The binder covered a largely nonpolar surface of pyridoxamine 5'-phosphate oxidase from Actinomycetes, formed by helices and the strands beside them. All structures and binding outcomes described here were computed, and none was measured experimentally.

Target sequence: MADDEAKKVAELVKTIRIAMLTTTSVDGGLRSRPLATQEVEFDGDVYFIVERDSSVVADVATHPQVNVAYVDDSTWVSLSGVARAVDDTAKLAELWNTFTDAWMKGGPDDPSNLLLHVDARSAEYWDAPGAKVVQLANLVKAKVTGHRVEGDTGKVEM

Starting binder, a helical miniprotein of 86 residues: SGFDEEQIRKALKIFRLFARYVLRELGFSDEEVERIGEERLKIVEKQLREIVKDPNVSPMIVMLNFIFMMKEFLREAEEEARRRNQ

The predicted pose of the binder on its target:
């Protein structure tokens, strides 16, 4: 029914974040652009739907280190991580929603559409009214065992 | 921008569904839902059509502006609902 569709749209609007993605160009320069993601709940994975021929894909192919920054209400967030373009039609179809359908040309099966996966390695955030820094130095997803376990306390100066 | 009439119509349908749901969930009457939603929809349509006139604005920027308009409407509706409960 129309009420179910409207609820899904409202939930998407509440969860979509507009983030600035910063990449390094082949010339070594930094460049940023706004992108929308459906979920920026911090779980170590951030996905964007991008075009295969975009500068984002080209930049990441040679310089995979990226930053994702956004503001959510009174929280400023900075995520640092490693990005790669992923040709995963099933995952792309899973993330395809009403907004991407209206804005992106083709569908989730169109080879011009790709996922950009950002594996977040660290995060800092600041909450108003008093800024605080919380760094999740061990955002190693439970996919890695035997690595260093560090009682790290909120600095990444490596 | 490459953003065409069909895309504008899809965006406005999305906004209409969103506005009706949000206002109903916040306790606005059926008359208010229709009136407030349609008044804002006209503003949103005007703004979208202004944005798409610029050939240098990408479809992604159009979408981000649209999402911003929806989030602002939600915030304004929530604030109005809180004022009515005082």
């Amino acid at each position: 029914m129309a009420d179910d569709e409207a609820k899904k749209v409202a939930e998407l609007v509440k969860t979509i974040r507009i983030a600035m993605l910063t990449t390094t160009s082949v010339d070594g320069g930094l460049r940023s652009r706004p992108l929308a993601t459906q979920e920026v709940e911090f779980d170590g994975d951030v996905y964007f739907i991008v075009e295969r021929d975009s500068s984002v894909v080209a930049d990441v192919a040679t310089h995979p280190q990226v930053n994702v920054a956004y503001v959510d209400d009174s929280t400023w967030v900075s995520l640092s991580g490693v990005a790669r373009a992923v040709d995963d039609t099933a995952k792309l179809a899973e993330l395809w929603n009403t907004f991407t359908d209206a804005w992106m040309k083709g569908g989730p099966d169109d080879p011009s559409n790709l996922l950009l996966h950002v594996d977040a390695r660290s995060a800092e955030y600041w909450d108003a009214p008093g800024a605080k820094v919380v760094q999740l130095a061990n955002l190693v997803k439970a996919k890695v065992t035997g690595h260093r376990v560090e009682g790290d306390t909120g600095k990444v100066e490596m | 921008s490459g953003f065409d009439e069909e895309q504008i119509r899809k965006a406005l349908k999305i906004f209409r569904l969103f506005a009706r749901y949000v206002l109903r969930e916040l306790g606005f009457s059926d008359e208010e839902v229709e009136r407030i939603g349609e008044e804002r929809l006209k503003i949103v349509e005007k703004q979208l059509r202004e944005i798409v006139k610029d050939p240098n604005v990408s479809p992604m920027i159009v979408m981000l502006n649209f999402i911003f308009m929806m989030k602002e409407f939600l915030r304004e509706a929530e604030e109005e609902a809180r004022r009515r409960n005082q």

The binder's first helix lay along the target helix bearing Ala6, Val9, Ala10 and Val13. Its third helix crossed the target's Ile18 and Pro34 to Ala36, and both helices reached the target's Phe99 and Trp103.

## Position 68

The first variant put leucine in place of the binder's Phe68, and the predicted result was an improvement. Phenylalanine had made no lasting contact, whereas leucine settled against the target's Ile18, perhaps because a smaller, branched side chain fitted better there. Although binder Ile14 lost touch with target Phe99, Leu68 was carried forward.

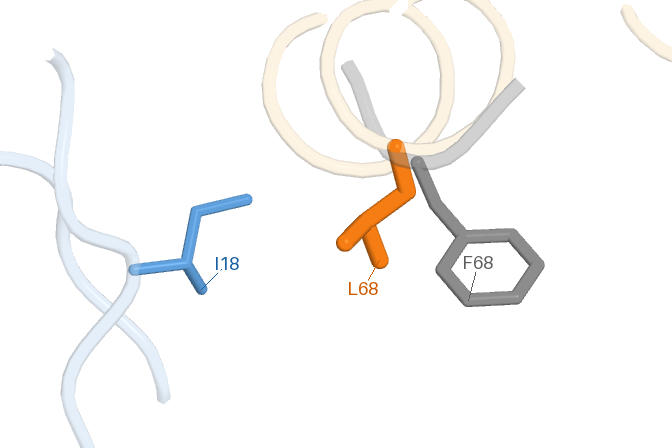
Leucine in place of Phe68 near target Ile18, with the old side chain gray, the new one orange and the target's residues blue. Only one of the repeated predictions is pictured each time, with dashes for its possible hydrogen bonds; the description keeps to bonds found in a majority of the models.

## Position 63

There was reason to expect that arginine in place of Met63 would weaken binding. Methionine had rested against the target's Phe99 and Trp103. Arginine kept only Trp103, and binder Ile67 lost target Ile18. A charged group probably suited this aromatic patch poorly, and methionine stayed.

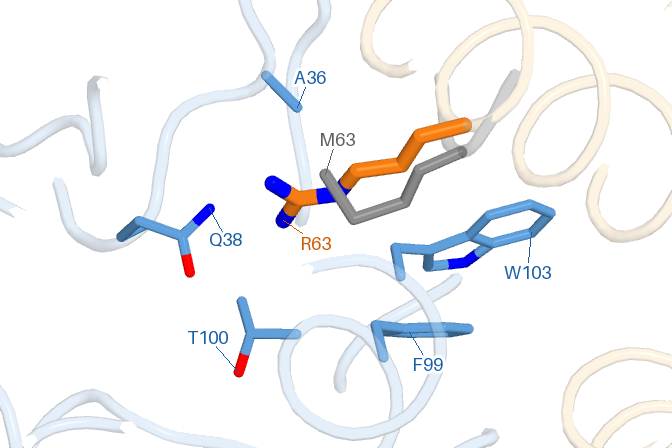
Arginine in place of Met63, with target Phe99, Thr100 and Trp103.

## Positions 18 and 63

Here tyrosine in place of Phe18, with isoleucine in place of Met63, kept predicted binding steady. Tyrosine preserved the ring's contacts with target Val9, Ala10 and Val13. Isoleucine held target Phe99 and Trp103 and added Thr100 and Met104, but binder Ile67 again lost target Ile18. Gains and losses may have balanced, and neither substitution was kept.

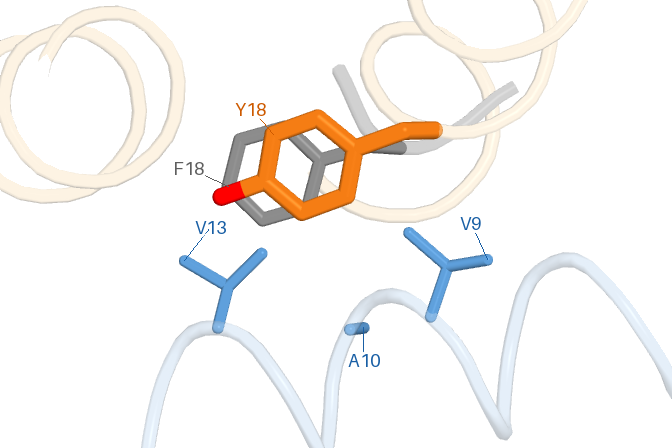
Tyrosine in place of Phe18, with target Val9, Ala10 and Val13.

## Positions 11 and 18

With leucine in place of Ala11 and histidine in place of Phe18, the hold on the target was expected to weaken. Leucine met target Ala102 instead of Trp103, which binder Phe66 also lost. The smaller, more polar histidine retained Val13 but gave up Val9 and Ala10. Either substitution could have been responsible, and both were dropped.

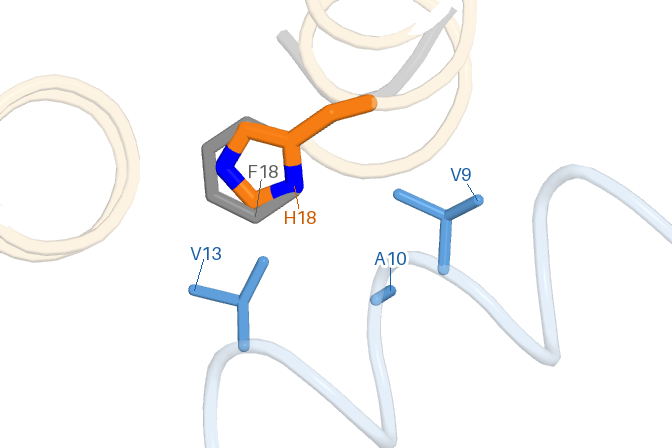
Histidine in place of Phe18, with target Val9, Ala10 and Val13.

## Positions 18 and 70

Leucine in place of Phe18 and tryptophan in place of Met70, introduced into the best design so far, shifted predicted binding unfavorably. Leucine no longer reached target Val13, while tryptophan kept Val13 but lost Phe99. Binder residues 64, 67 and 68 also shed contacts, suggesting a displaced third helix. New salt bridges elsewhere did not compensate, and the pair was discarded.

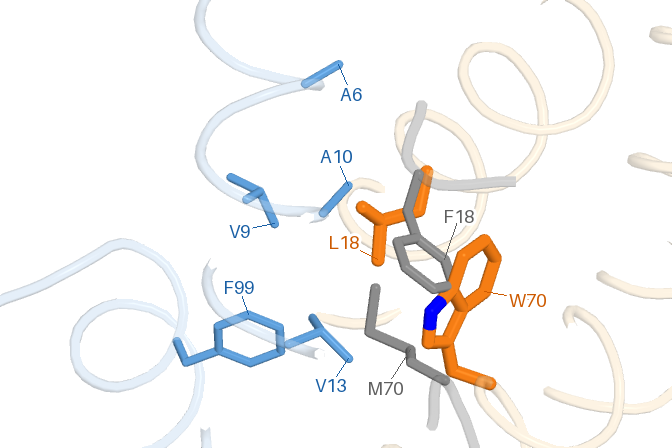
Leucine in place of Phe18 and tryptophan in place of Met70, with target Val9, Ala10, Val13 and Phe99.

## Position 21

Isoleucine in place of Tyr21 amounted to a predicted setback. Tyrosine had spanned the target's Ala6, Lys7 and Ala10, but isoleucine fell short of Ala10. Alanines leave a flat stretch on a helix, which the broad ring probably covered better, and tyrosine was retained.

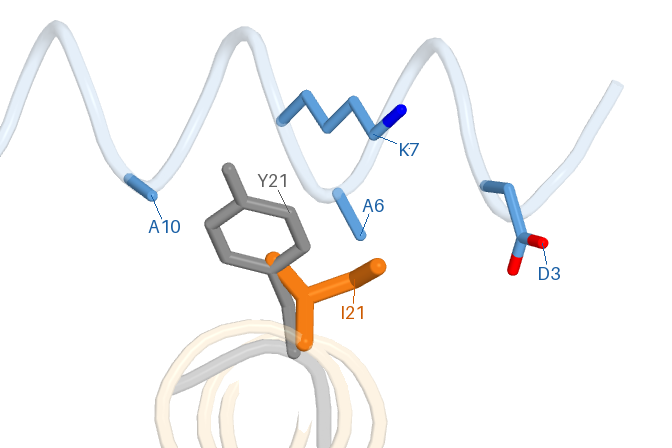
Isoleucine in place of Tyr21, with target Ala6, Lys7 and Ala10.

## Position 67

The modelling gave reason to expect weaker binding from valine in place of Ile67. Isoleucine had bridged the target's Ile16, Ile18 and Phe99, whereas valine, one carbon shorter, touched only Phe99. The shorter side chain probably left a gap in this hydrophobic cluster, and isoleucine stayed.

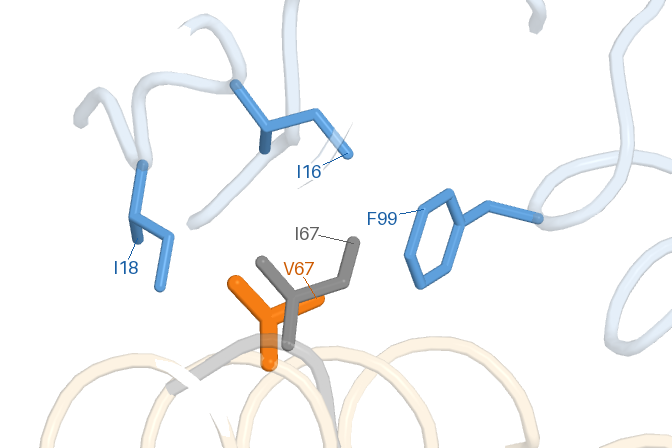
Valine in place of Ile67, with target Ile16, Ile18 and Phe99.

## Positions 11 and 66

Here glutamate in place of Ala11, with tryptophan in place of Phe66, sharply lowered predicted binding. Alanine had touched target Trp103, and phenylalanine both Phe99 and Trp103. The variant could not be placed reliably on the target, so its contacts offered no explanation. One substitution added charge and the other bulk, but this discarded variant alone could not separate their effects.

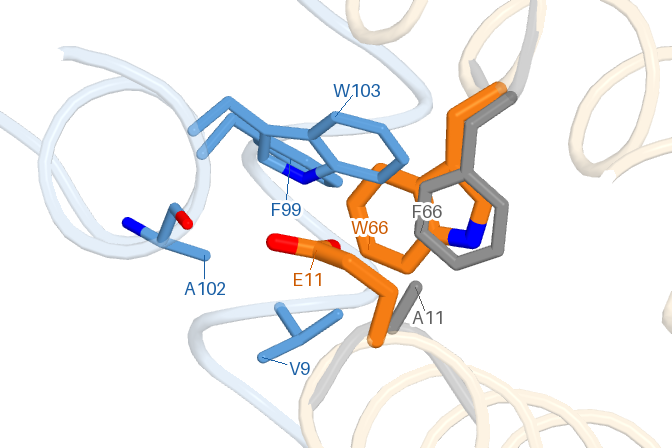
Glutamate in place of Ala11 and tryptophan in place of Phe66, laid onto the earlier design's pose near target Phe99, Ala102 and Trp103.

## Position 66

When tryptophan in place of Phe66 was applied alone, binding was predicted to strengthen. The larger ring kept the target's Phe99 and Trp103 and extended to Ala102. Binder Leu48 and Pro59 gained target Trp103 and Met104 respectively, and binder Lys10 formed a salt bridge with target Asp101. Trp66 was carried forward. The previous loss therefore pointed to Glu11, at least alongside Trp66, plausibly because it crowded a charge against Trp103.

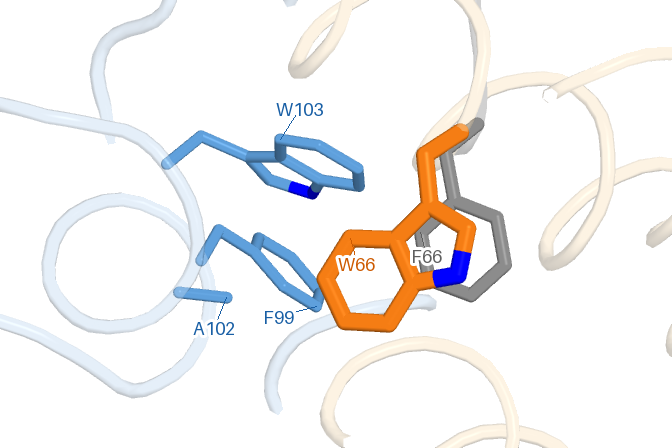
Tryptophan in place of Phe66, with target Phe99, Ala102 and Trp103.

## Position 60

Tyrosine in place of Met60, set into the best design so far, left predicted binding about where it was. Tyrosine kept methionine's contacts with target Leu35 and Met104 and added a hydrogen bond to the Ala36 backbone. Binder Pro59 lost Met104 and binder Leu64 lost Leu35, possibly cancelling that gain. Methionine remained.

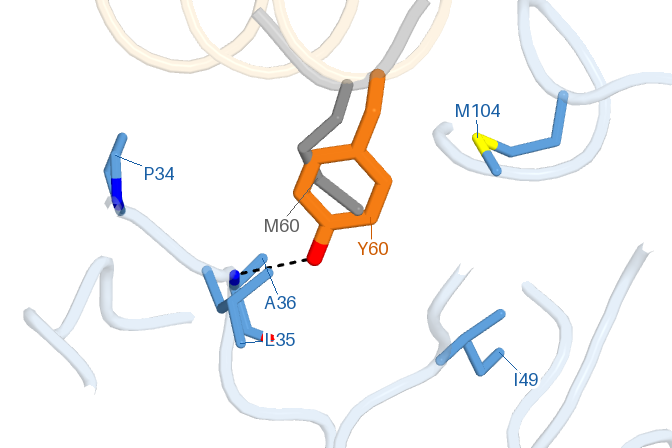
Tyrosine in place of Met60, with target Leu35, Ala36 and Met104.

## Positions 8 and 17

The prediction for threonine in place of Ile8, with methionine in place of Leu17, was a setback. Isoleucine had grazed target Trp103, and threonine made no persistent contact. Methionine lay against target Glu5 and Ala6, where leucine had only brushed Ala6, but binder Pro59 lost target Met104. These small changes did not clearly explain the decline, and neither substitution was kept.

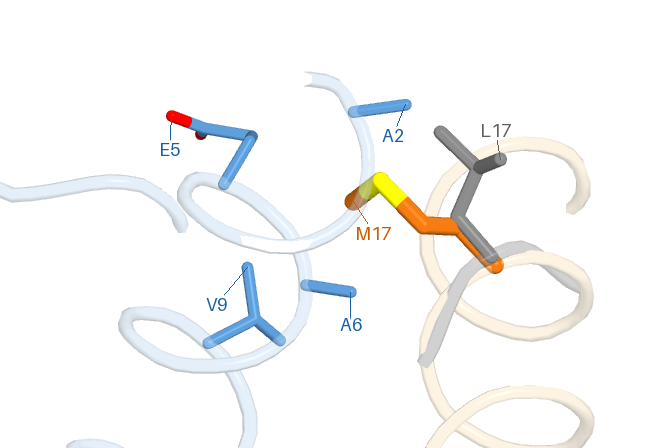
Methionine in place of Leu17, with target Glu5 and Ala6.

## Positions 7 and 64

There was reason to expect stronger binding from lysine in place of Gln7 together with threonine in place of Leu64. Lysine, like glutamine, only skimmed the target around Ala102 and Trp103. Threonine kept leucine's contacts with target Ile18, Pro34 and Leu35, and replaced its packing against Ala36 with a hydrogen bond to that residue's backbone. Binder Met60 also gained a backbone hydrogen bond to target Glu51. A small polar side chain may have suited this exposed stretch of backbone, although neither substitution was tested alone. Both were carried forward.

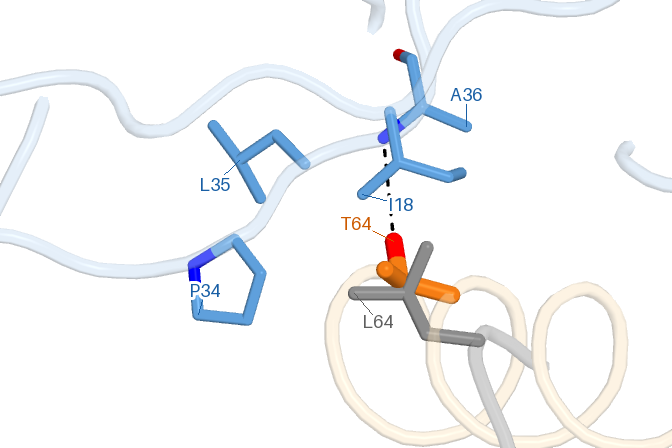
Threonine in place of Leu64, with target Ile18, Pro34, Leu35 and Ala36.

## Positions 18 and 74

Here valine in place of Phe18, with lysine in place of Leu74, lowered predicted binding. Valine still touched target Val9, Ala10 and Val13, but binder Ile14 lost Val9. Leucine had leaned on target Lys14, whereas the new lysine did not, perhaps through repulsion between like charges. The cost could not be assigned to either substitution, and both were dropped.

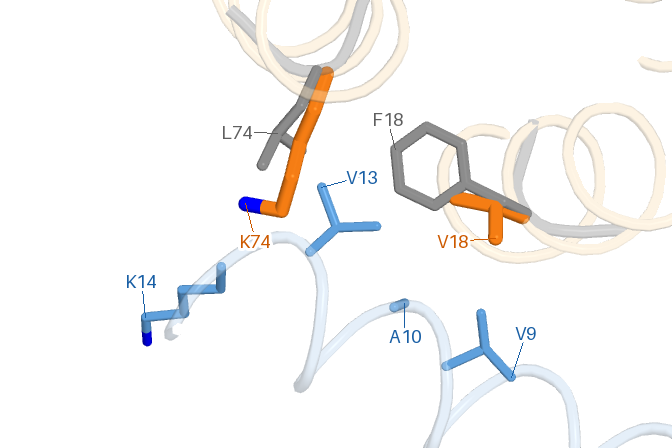
Valine in place of Phe18 and lysine in place of Leu74, with target Val9, Ala10, Val13 and Lys14.

## Positions 60 and 61

With serine in place of Met60 and glutamine in place of Ile61, binding was expected to persist essentially unchanged. Serine gave up target Leu35 and Val50, but kept Met104 and the backbone bond to Glu51, and added a further hydrogen bond to Glu51. Glutamine lost isoleucine's contact with target Arg33. Polar bonding may have offset the lost packing, but the pair was not adopted.

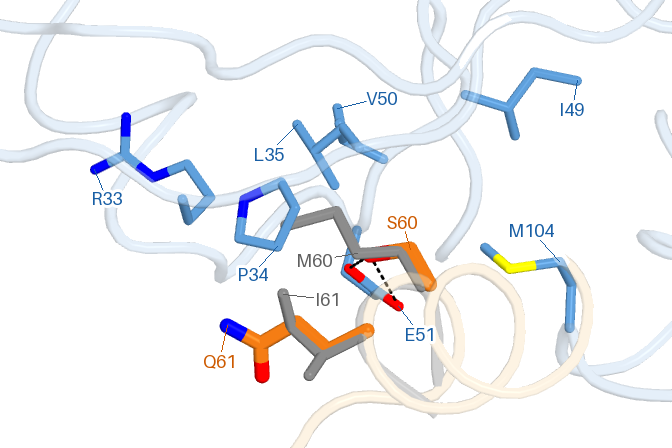
Serine in place of Met60 and glutamine in place of Ile61, with target Arg33, Leu35, Val50, Glu51 and Met104.

## Positions 17 and 58

Serine in place of Leu17 and asparagine in place of Ser58, added to the best design so far, left predicted binding much as before. Position 17 still only brushed target Ala6, while loop position 58 grazed target Glu51 and now also Ser54. Binder Met60 lost its backbone bond to Glu51 without evident cost. Both positions seemed peripheral, and neither substitution was kept.

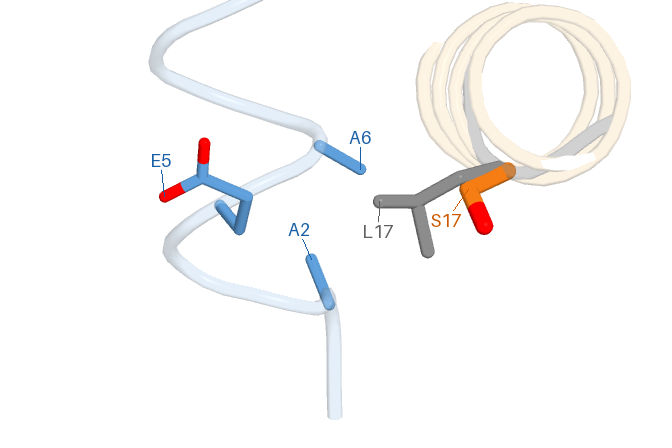
Serine in place of Leu17, with target Glu5 and Ala6.

## Position 42

Arginine in place of Lys42 was, by prediction, a neutral change. This position in the binder's second helix made no sustained contact with the target in either form, and the positive charge was conserved. Lysine stayed.

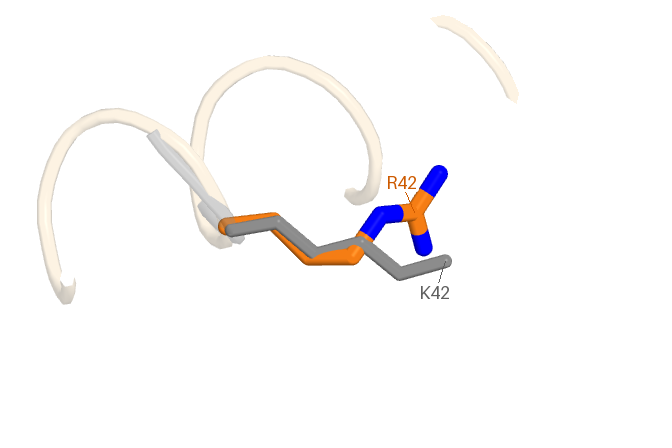
Arginine in place of Lys42, with no target residue near enough to be drawn.

## The design and its target

The best design overall carried Lys7, Thr64, Trp66 and Leu68. Its interface was modelled with confidence, and it was predicted to bind far better than the starting design.

Final sequence: SGFDEEKIRKALKIFRLFARYVLRELGFSDEEVERIGEERLKIVEKQLREIVKDPNVSPMIVMTNWILMMKEFLREAEEEARRRNQ

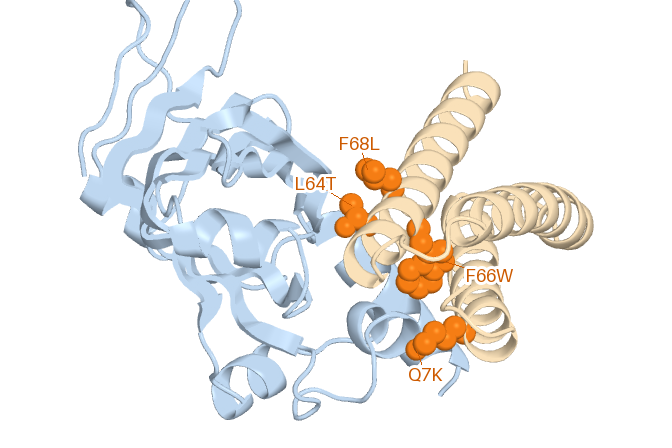
The final complex, with the target pale blue, the binder pale orange and the side chains that differ from the start as orange spheres.

The predictions favored a largely hydrophobic binding face centered on the third helix. Around the target's Phe99 and Trp103, they favored tryptophan at binder position 66, a nonpolar side chain at 63 and alanine at 11. The target's Ile16 and Ile18 were best served by isoleucine at 67, with leucine at 68 also meeting Ile18. Along the target's first helix, tyrosine was preferred at 21, and phenylalanine or tyrosine appeared suitable at 18, although that position was never varied alone. Threonine at 64, introduced with Lys7, supplied a hydrogen bond to the target's backbone, while positions 42, 58, 60 and 61 seemed tolerant.

The predictions argued against charge beside the target's aromatic patch, as with arginine at 63 and probably glutamate at 11, and more tentatively against lysine at 74 facing the target's Lys14. They also disfavored shortening the side chains at 21 and 67, whose reach appeared necessary to cover the target's nonpolar surface.